Researcher: The target is an EthD family reductase from a Planctomycetota bacterium, possibly just one domain of it: MFRLTAVYPAADGAKFDWDYYTTKHFDLVREACGPHGLVAAGAVQCVPGPDGSSPPYVAVANIDFESAEKFAAAFPVAAPILMGDIPNFTTIQPIITVGPVHS

The starting binder is a nanobody: QVQLVETGGGLVQAGGSLRLSCAASGNIDDFEWVGWFRQAPGKQRELVAAILKSGKLIYADSVKGRFTISRDNTKGSVYLQMNSLKPEDTAVYYCAALAALSPYGFQFYWGRGTQVTVSS

This is the structural model for those sequences.
Amino acid sequence: MFRLTAVYPAADGAKFDWDYYTTKHFDLVREACGPHGLVAAGAVQCVPGPDGSSPPYVAVANIDFESAEKFAAAFPVAAPILMGDIPNFTTIQPIITVGPVHS
Amino acid sequence: QVQLVETGGGLVQAGGSLRLSCAASGNIDDFEWVGWFRQAPGKQRELVAAILKSGKLIYADSVKGRFTISRDNTKGSVYLQMNSLKPEDTAVYYCAALAALSPYGFQFYWGRGTQVTVSS
Repeated sequence: MFRLTAVYPAADGAKFDWDYYTTKHFDLVREACGPHGLVAAGAVQCVPGPDGSSPPYVAVANIDFESAEKFAAAFPVAAPILMGDIPNFTTIQPIITVGPVHS
Repeated sequence: QVQLVETGGGLVQAGGSLRLSCAASGNIDDFEWVGWFRQAPGKQRELVAAILKSGKLIYADSVKGRFTISRDNTKGSVYLQMNSLKPEDTAVYYCAALAALSPYGFQFYWGRGTQVTVSS
């Protein structure tokens, strides 16, 4: 299994529209990646720590593909669509990393 | 750090042409893709055109046959030739790029945008 992770660092005054993100943005994820062996797509809404401290990230998303080959087929076409949609739900610029999943 | 600066926007009559330019501060060959988005007032930002690292070109259906994306790697520039412009093409146009930071990390960059206004 091959995973793309998008991390949205916390920033003062940043907006994050969870309704848009969990509906419209993830609909685009499934639409663009579904033909290319998409296994799962989801996000963690990061919460304050037990001491009430603010989390370092607002959100962490994982998009899983069957294989590295499936990801490589999807990424060139999906990336402009999905990353171009980001300003529609957040001012935060995500950090994006990819790799095989070890378990 | 990548910086993208758009130029070439302005006012043009319907049926006219404009050429947008995007200057990139970095090795344009290292971009996984580079392209143009637009956002009209009250609308969502949308992809207009992109060039993938492979050389493959992507266009939104609404601009196919009218717009041409190209790049000049020696100048580090990306261009959008916009022909047969319509009032519906009125928007702020943004240059954008996805750069590899490492074999496993990527960063998406936006320009500040340039206004295109198409009058009837």

How does it sit on the target?

Modeller: The structures and outcomes here all come from computation, not measurement. Numbering runs sequentially along each chain and follows no antibody scheme.

The binder covers a helical stretch and a neighbouring strand. On the helical side, its Trp33 lies against target Ala79 and Pro80, and its Leu52 against Pro76. Framework residues Phe37, Leu47 and Trp110 together cover target Pro80, Gly84 and Pro87, while binder Gln44 and Arg45 reach Asn88.

CDR3 runs along the strand, with binder Tyr104 and Phe106 making backbone hydrogen bonds to target Val98 and Ile96, respectively. Binder Leu98, Phe106 and Phe108 share a hydrophobic patch formed by target Phe75, Met83, Ile96 and Val98.

Researcher: What does I58F/F106K do?

Modeller: It is predicted to destabilize the complex. Binder Ile58, in CDR2, only grazes target Pro76 and Val77, whereas Phe106 nestles against target Phe75, Ile96 and Val98. A charged lysine probably suits that greasy patch badly, but the mutant has no reliable pose and the edits are not separated. The start remains the running best.

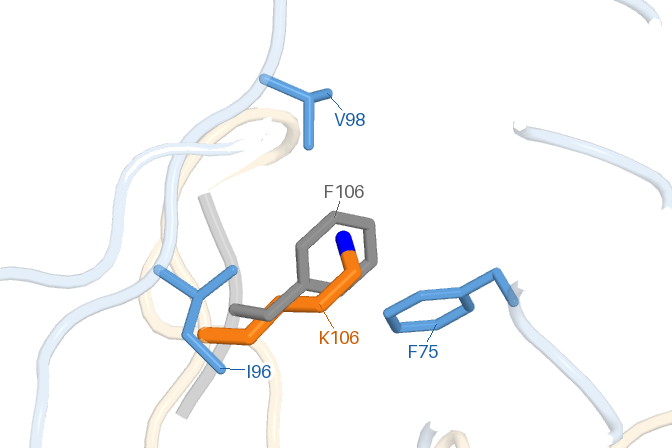
F106K is shown with the old side chain in gray, the new one in orange, and target Phe75, Ile96 and Val98 in blue. Each close-up shows one of several predicted models, with close polar atoms joined by dashes; the description keeps to bonds found in a majority of the models.

Researcher: And W33H/Y109F?

Modeller: This is a poorer predicted binder and is dropped. In CDR1, a smaller, more polar histidine replaces the tryptophan covering target Ala79 and Pro80. In CDR3, binder Tyr109, which just brushes target Gln93, loses its hydroxyl. Reduced hydrophobic cover is a possible cause, though the mutant cannot be placed with confidence.

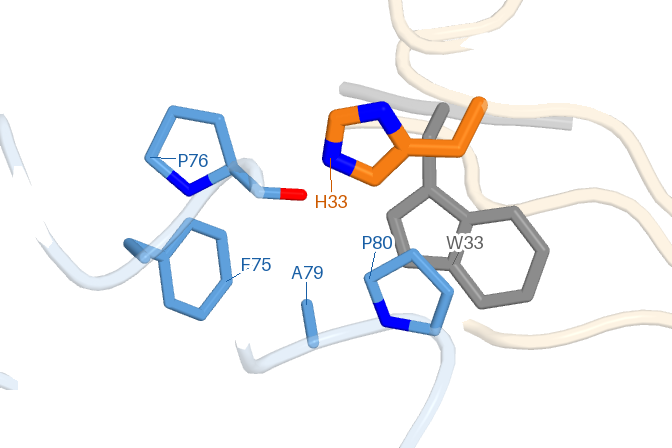
W33H is shown with target Phe75, Pro76, Ala79 and Pro80.

Researcher: How about L98W/Y104D, both in CDR3?

Modeller: The pair is predicted to destabilize the complex, so the start stays. Binder Leu98 rests on target Phe75 and Met83, where tryptophan may be too bulky. Aspartate brings a charge to where binder Tyr104 hydrogen-bonds with target Thr97 and Val98. Without a trustworthy pose, either explanation is conjecture.

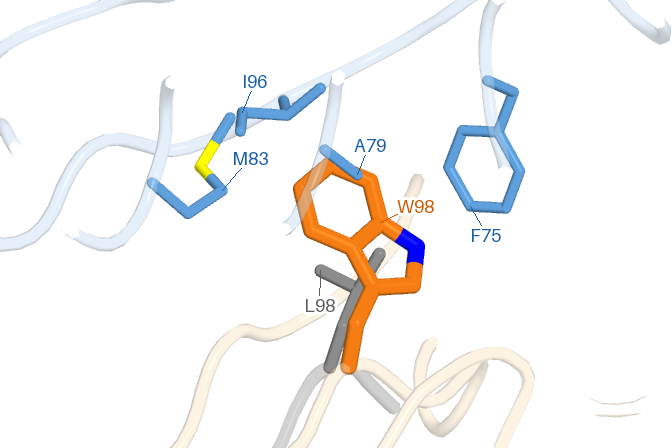
L98W is shown with target Phe75, Ala79, Met83 and Ile96.

Researcher: What happens with W33F?

Modeller: It is predicted to stabilize the complex and becomes the running best. Phenylalanine covers target Ala79 and Pro80 just as tryptophan does, so the contacts alone do not explain the gain. A compact, wholly nonpolar ring may fit these small residues more comfortably.

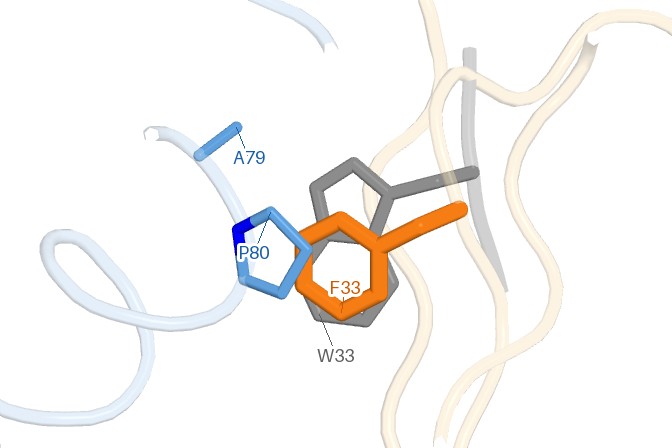
W33F is shown with target Ala79 and Pro80.

Researcher: And L98F on top of that?

Modeller: Predicted binding is about the same, so Leu98 stays. The ring keeps target Phe75 and Met83 and adds Ala79 and Ile96, while binder Phe33 gains target Met83. There seems to be room for a phenyl ring, but touching more residues brings no evident benefit.

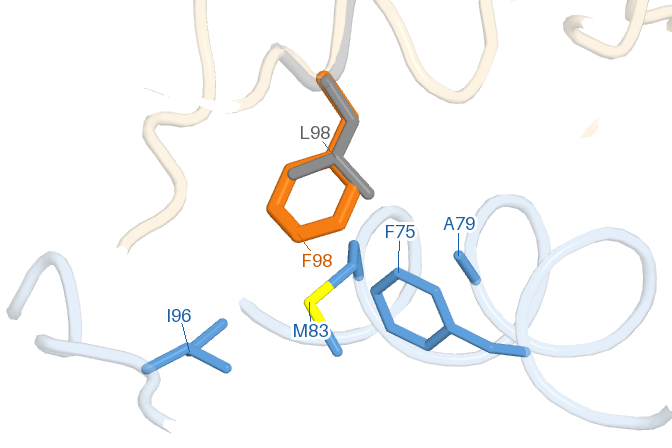
L98F is shown with target Phe75, Ala79, Met83 and Ile96.

Researcher: What about F108P in CDR3?

Modeller: That gives a better predicted binder, and it is carried forward. In the W33F design, binder Phe108 makes a backbone hydrogen bond to target Gln93. Proline trades this for packing against target Met83, Pro94 and Ile96, and binder Phe33 and Trp110 also come into contact with Met83. Its small, rigid ring may steady the loop and let its neighbours close around the methionine.

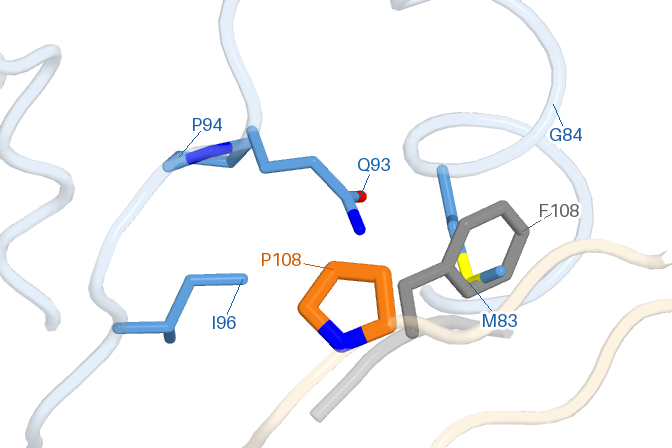
F108P is shown with target Met83, Gly84, Gln93, Pro94 and Ile96.

Researcher: How does F33Y/F106W fare?

Modeller: It is predicted to destabilize the complex, and neither edit is kept. Binder Tyr33 retains the contacts of phenylalanine, and Trp106 adds target Phe71 to its existing partners. However, binder Pro108 and Trp110 both lose target Met83. The larger side chains may shift the binder enough to loosen packing elsewhere, though either edit could be responsible.

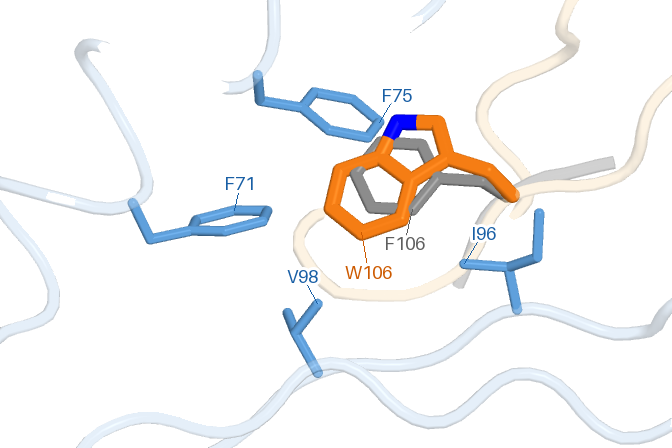
F106W is shown with target Phe71, Phe75, Ile96 and Val98.

Researcher: What does Y104G do?

Modeller: It leaves predicted binding essentially unchanged, and the running best stands. Binder Tyr104 has a backbone hydrogen bond with target Val98, whereas glycine makes no lasting contact. In this setting, both the ring and that bond appear dispensable.

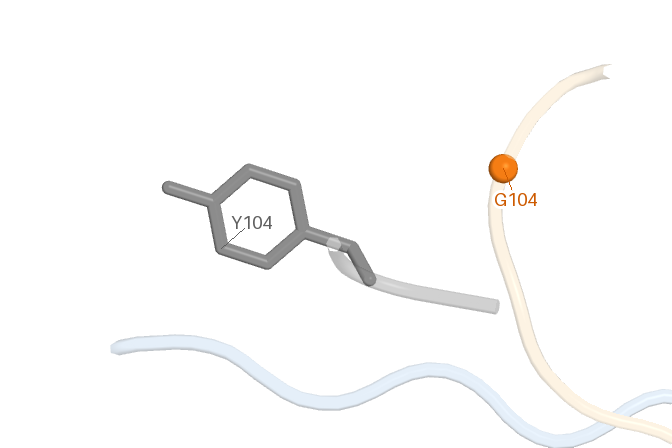
Y104G is shown with the old binder laid onto the new pose and no target residue near enough to draw.

Researcher: And P103E/Y104G/F106Y?

Modeller: Together they are predicted to stabilize the complex, and all three enter the running best. Binder Pro103 skims target Val98 and Tyr104 bonds to its backbone, but neither replacement holds a steady contact. Binder Tyr106 preserves the packing against target Phe75, Ile96 and Val98, and the backbone bond to Ile96. Since Y104G alone is neutral, the gain presumably involves the other edits or the combination. The contacts do not reveal how.

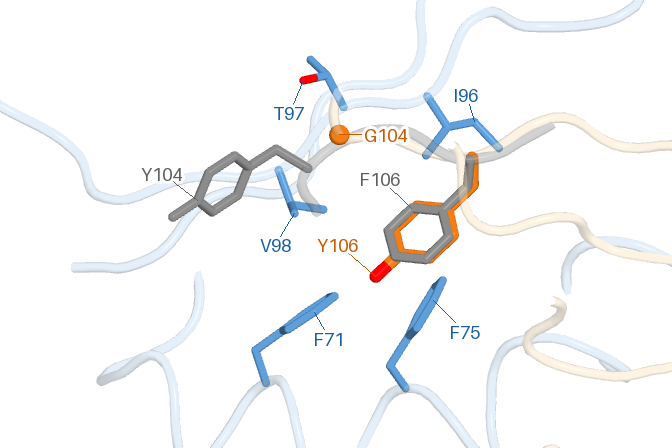
F106Y and Y104G are shown with target Phe71, Phe75, Ile96, Thr97 and Val98.

Researcher: What comes of E32Y/F33Y/G105W?

Modeller: A far poorer predicted binder, which is discarded. In CDR1, position 32 still touches target Phe75, and position 33 keeps its partners. In CDR3, tryptophan replaces a glycine that hardly meets the strand, and lies on target Ile95 and Thr97. Binder Gly104 and Gln107 gain contacts too, but Tyr106 loses its packing against target Phe75, Ile96 and Val98. Unseating that ring probably outweighs the additions.

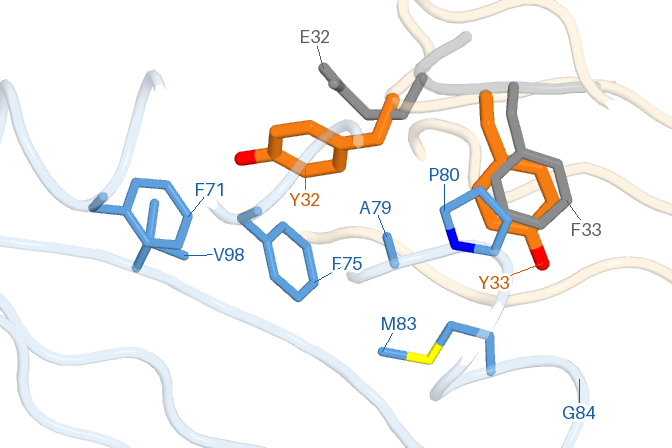
F33Y and E32Y are shown with target residues including Phe75, Ala79, Pro80 and Met83.

Researcher: How about G105V/Q107R?

Modeller: This mutant is a better predicted binder and takes over as the running best. Binder Val105 turns glycine's glancing contact into packing against target Thr97, and Gly104 gains a backbone hydrogen bond with target Val98. Binder Arg107, like the glutamine, only brushes target Pro94. Valine favors an extended backbone, which could help CDR3 pair with the strand, but its share of the gain is not isolated.

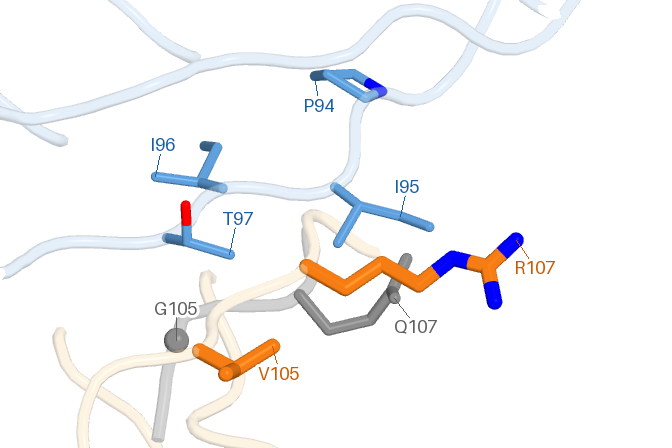
G105V and Q107R are shown with target Pro94, Ile95, Ile96 and Thr97.

Researcher: And G104D/V105R?

Modeller: It is predicted to destabilize the complex greatly, so Gly104 and Val105 stay. Binder Asp104 keeps the backbone bond with target Val98 and also leans against it. Binder Arg105, however, gives up valine's packing on target Thr97 and merely skims the strand. That loss, or the cost of placing charges beside a largely nonpolar surface, may explain the drop.

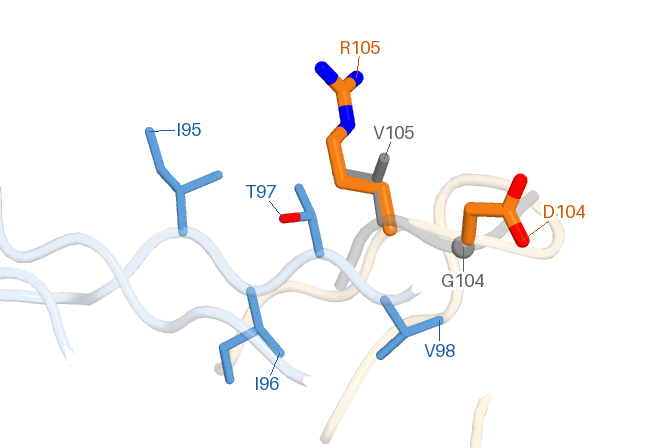
G104D and V105R are shown with target Ile95, Ile96, Thr97 and Val98.

Researcher: What does Y106Q do?

Modeller: It makes a much poorer predicted binder, and Tyr106 is retained. Glutamine keeps the backbone hydrogen bond with target Ile96 but loses the ring's packing against Phe75, Ile96 and Val98. Binder Leu98 also loses target Met83. As a single edit, this is the clearest sign that backbone pairing is not enough here, and that the patch likely needs a broad hydrophobic face over it.

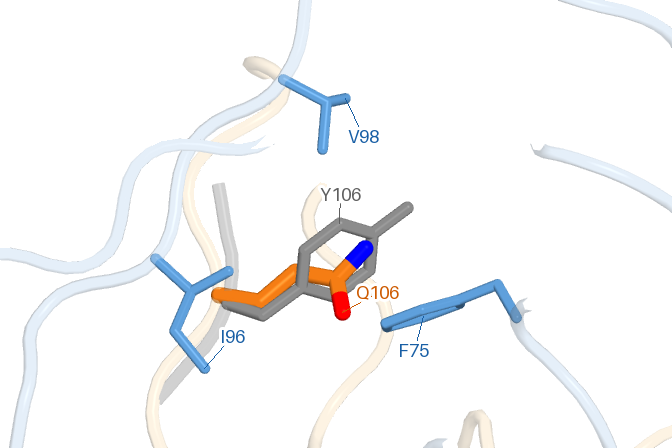
Y106Q is shown with target Phe75, Ile96 and Val98.

Researcher: What about D30A/A99V?

Modeller: The pair is predicted to stabilize the complex and joins the running best. Neither binder position, 30 in CDR1 or 99 in CDR3, has a persistent target contact before or after. An effect on loop shape or overall charge is possible, but the contacts offer no explanation.

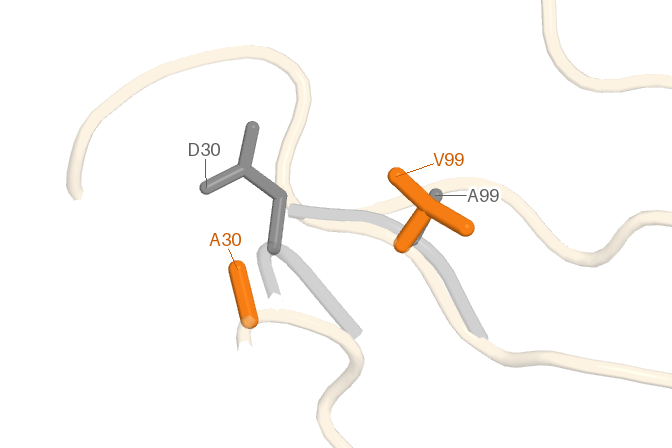
D30A and A99V are shown with no target residue near enough to draw.

Researcher: How does I58Q fare?

Modeller: Predicted binding hardly moves, and the edit is not kept. Binder Ile58 has no steady contact in the running best, while glutamine hydrogen-bonds to the backbone of target Val77 and rests on Pro80. The new bond may only repay the cost of taking polar groups out of water.

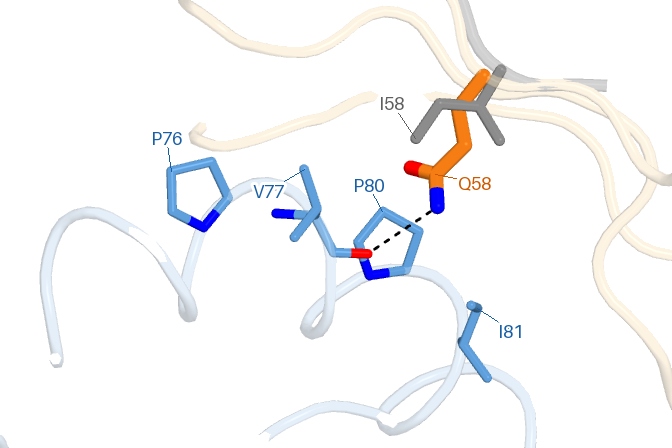
I58Q is shown with target Pro76, Val77, Pro80 and Ile81.

Researcher: And A50L/G104P/Y109S?

Modeller: These edits are predicted to destabilize the complex severely and are left behind. Binder Pro104 touches target Val98 but loses glycine's backbone bond to it, consistent with proline lacking an amide hydrogen. In CDR2, Leu50 meets target Pro80 as alanine does, yet binder Phe37 and Leu47 lose that proline, and Arg45 loses its bond to target Asn88. The larger leucine may prop the framework away. Binder position 109 only grazes target Met83 either way. No single edit can be blamed.

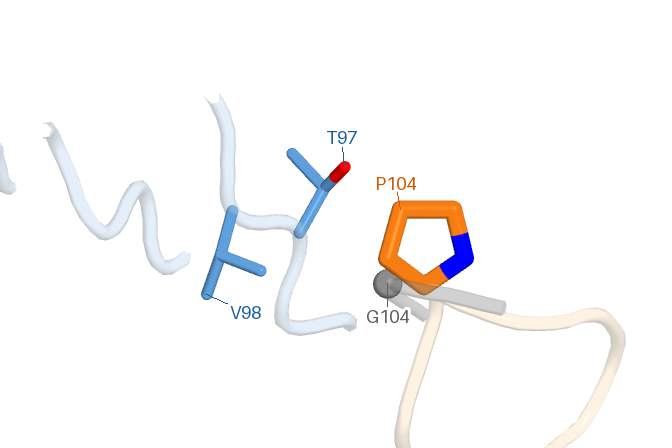
G104P is shown with target Thr97 and Val98.

Researcher: What happens with K56R/I58Q in CDR2?

Modeller: The prediction is about level with the running best, which stands. Binder Arg56 just brushes target Val77, as lysine does, and Gln58 again adds a hydrogen bond to the Val77 backbone. Polar contact at this edge seems to offer little.

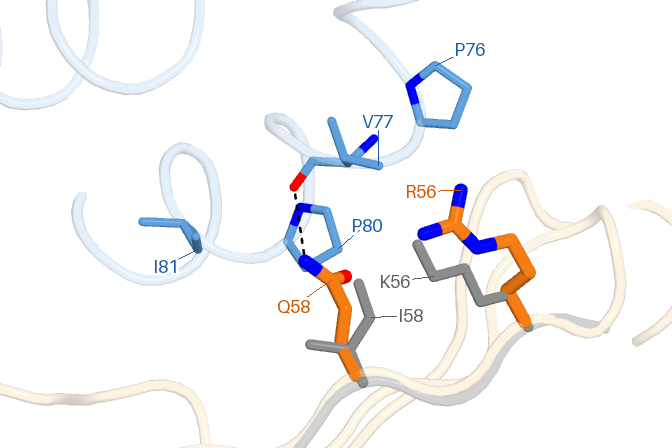
I58Q and K56R are shown with target Pro76, Val77, Pro80 and Ile81.

Researcher: How about Y109Q?

Modeller: It is neither a better nor a poorer predicted binder, so Tyr109 stays. Both side chains have only marginal contact with target Met83, which suggests that the interface does not depend on this CDR3 ring.

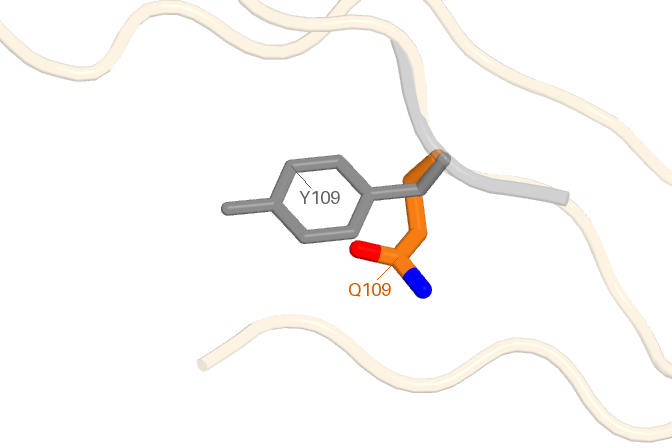
Y109Q is shown with no target residue near enough to draw.

Researcher: And A100E?

Modeller: There is no appreciable change in predicted binding, and the edit is not adopted. Neither alanine nor glutamate at this CDR3 position steadily contacts the target, so the charge can probably remain in water.

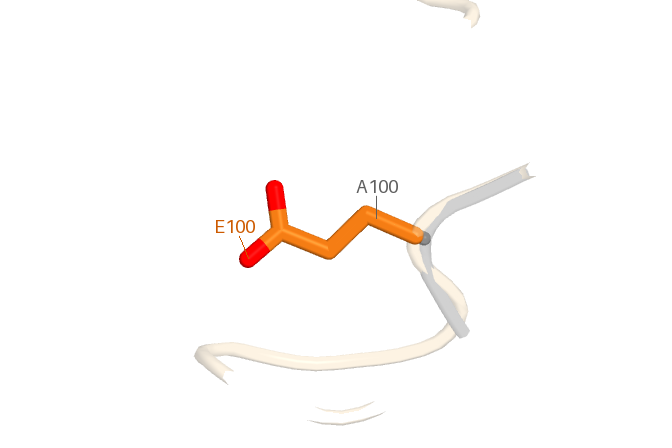
A100E is shown with no target residue near enough to draw.

Researcher: Which design is best overall?

Modeller: It carries D30A/W33F/A99V/P103E/Y104G/G105V/F106Y/Q107R/F108P. It is a far better predicted binder than the start, and its interface is modelled with confidence.

Its sequence is: QVQLVETGGGLVQAGGSLRLSCAASGNIDAFEFVGWFRQAPGKQRELVAAILKSGKLIYADSVKGRFTISRDNTKGSVYLQMNSLKPEDTAVYYCAALVALSEGVYRPYWGRGTQVTVSS

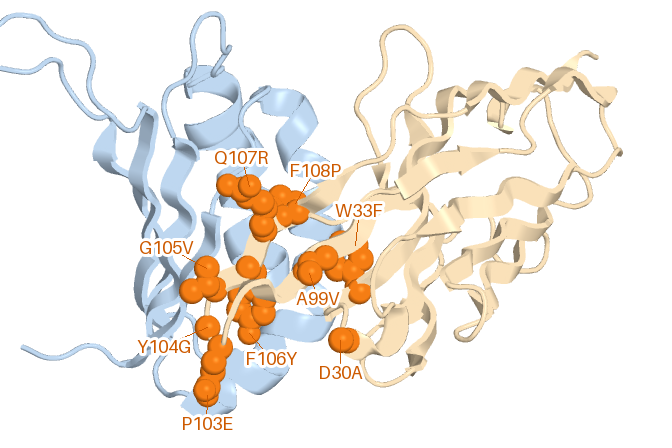
The final complex is shown with the target in pale blue, the binder in pale orange, and side chains that differ from the start as orange spheres.

Researcher: What does this target want from a binder?

Modeller: The predictions favor closely fitted hydrophobic packing alongside backbone pairing with the target's strand. Binder position 106 wants a tyrosine or phenylalanine ring over target Phe75, Ile96 and Val98. Around it, the favored CDR3 has Gly104 bonded to target Val98, a valine at 105 against target Thr97, and a compact proline at 108 against target Met83 and Pro94.

On the helical side, they favor phenylalanine at binder position 33 over target Ala79, Pro80 and Met83, and accept leucine or phenylalanine at binder position 98. The best design keeps a small Ala50, with framework Phe37, Arg45, Leu47 and Trp110 seated on the target from Pro80 to Asn88.

Avoid replacing the binder's ring at 106 with a flexible polar side chain. Combined edits also argue, less directly, against tyrosine or histidine at 33, aspartate or proline at 104, and bulky residues at 50 or 105. Extra contacts from position 58 bring no predicted gain, and mutants that add contacts while displacing the existing packing are poorer predicted binders.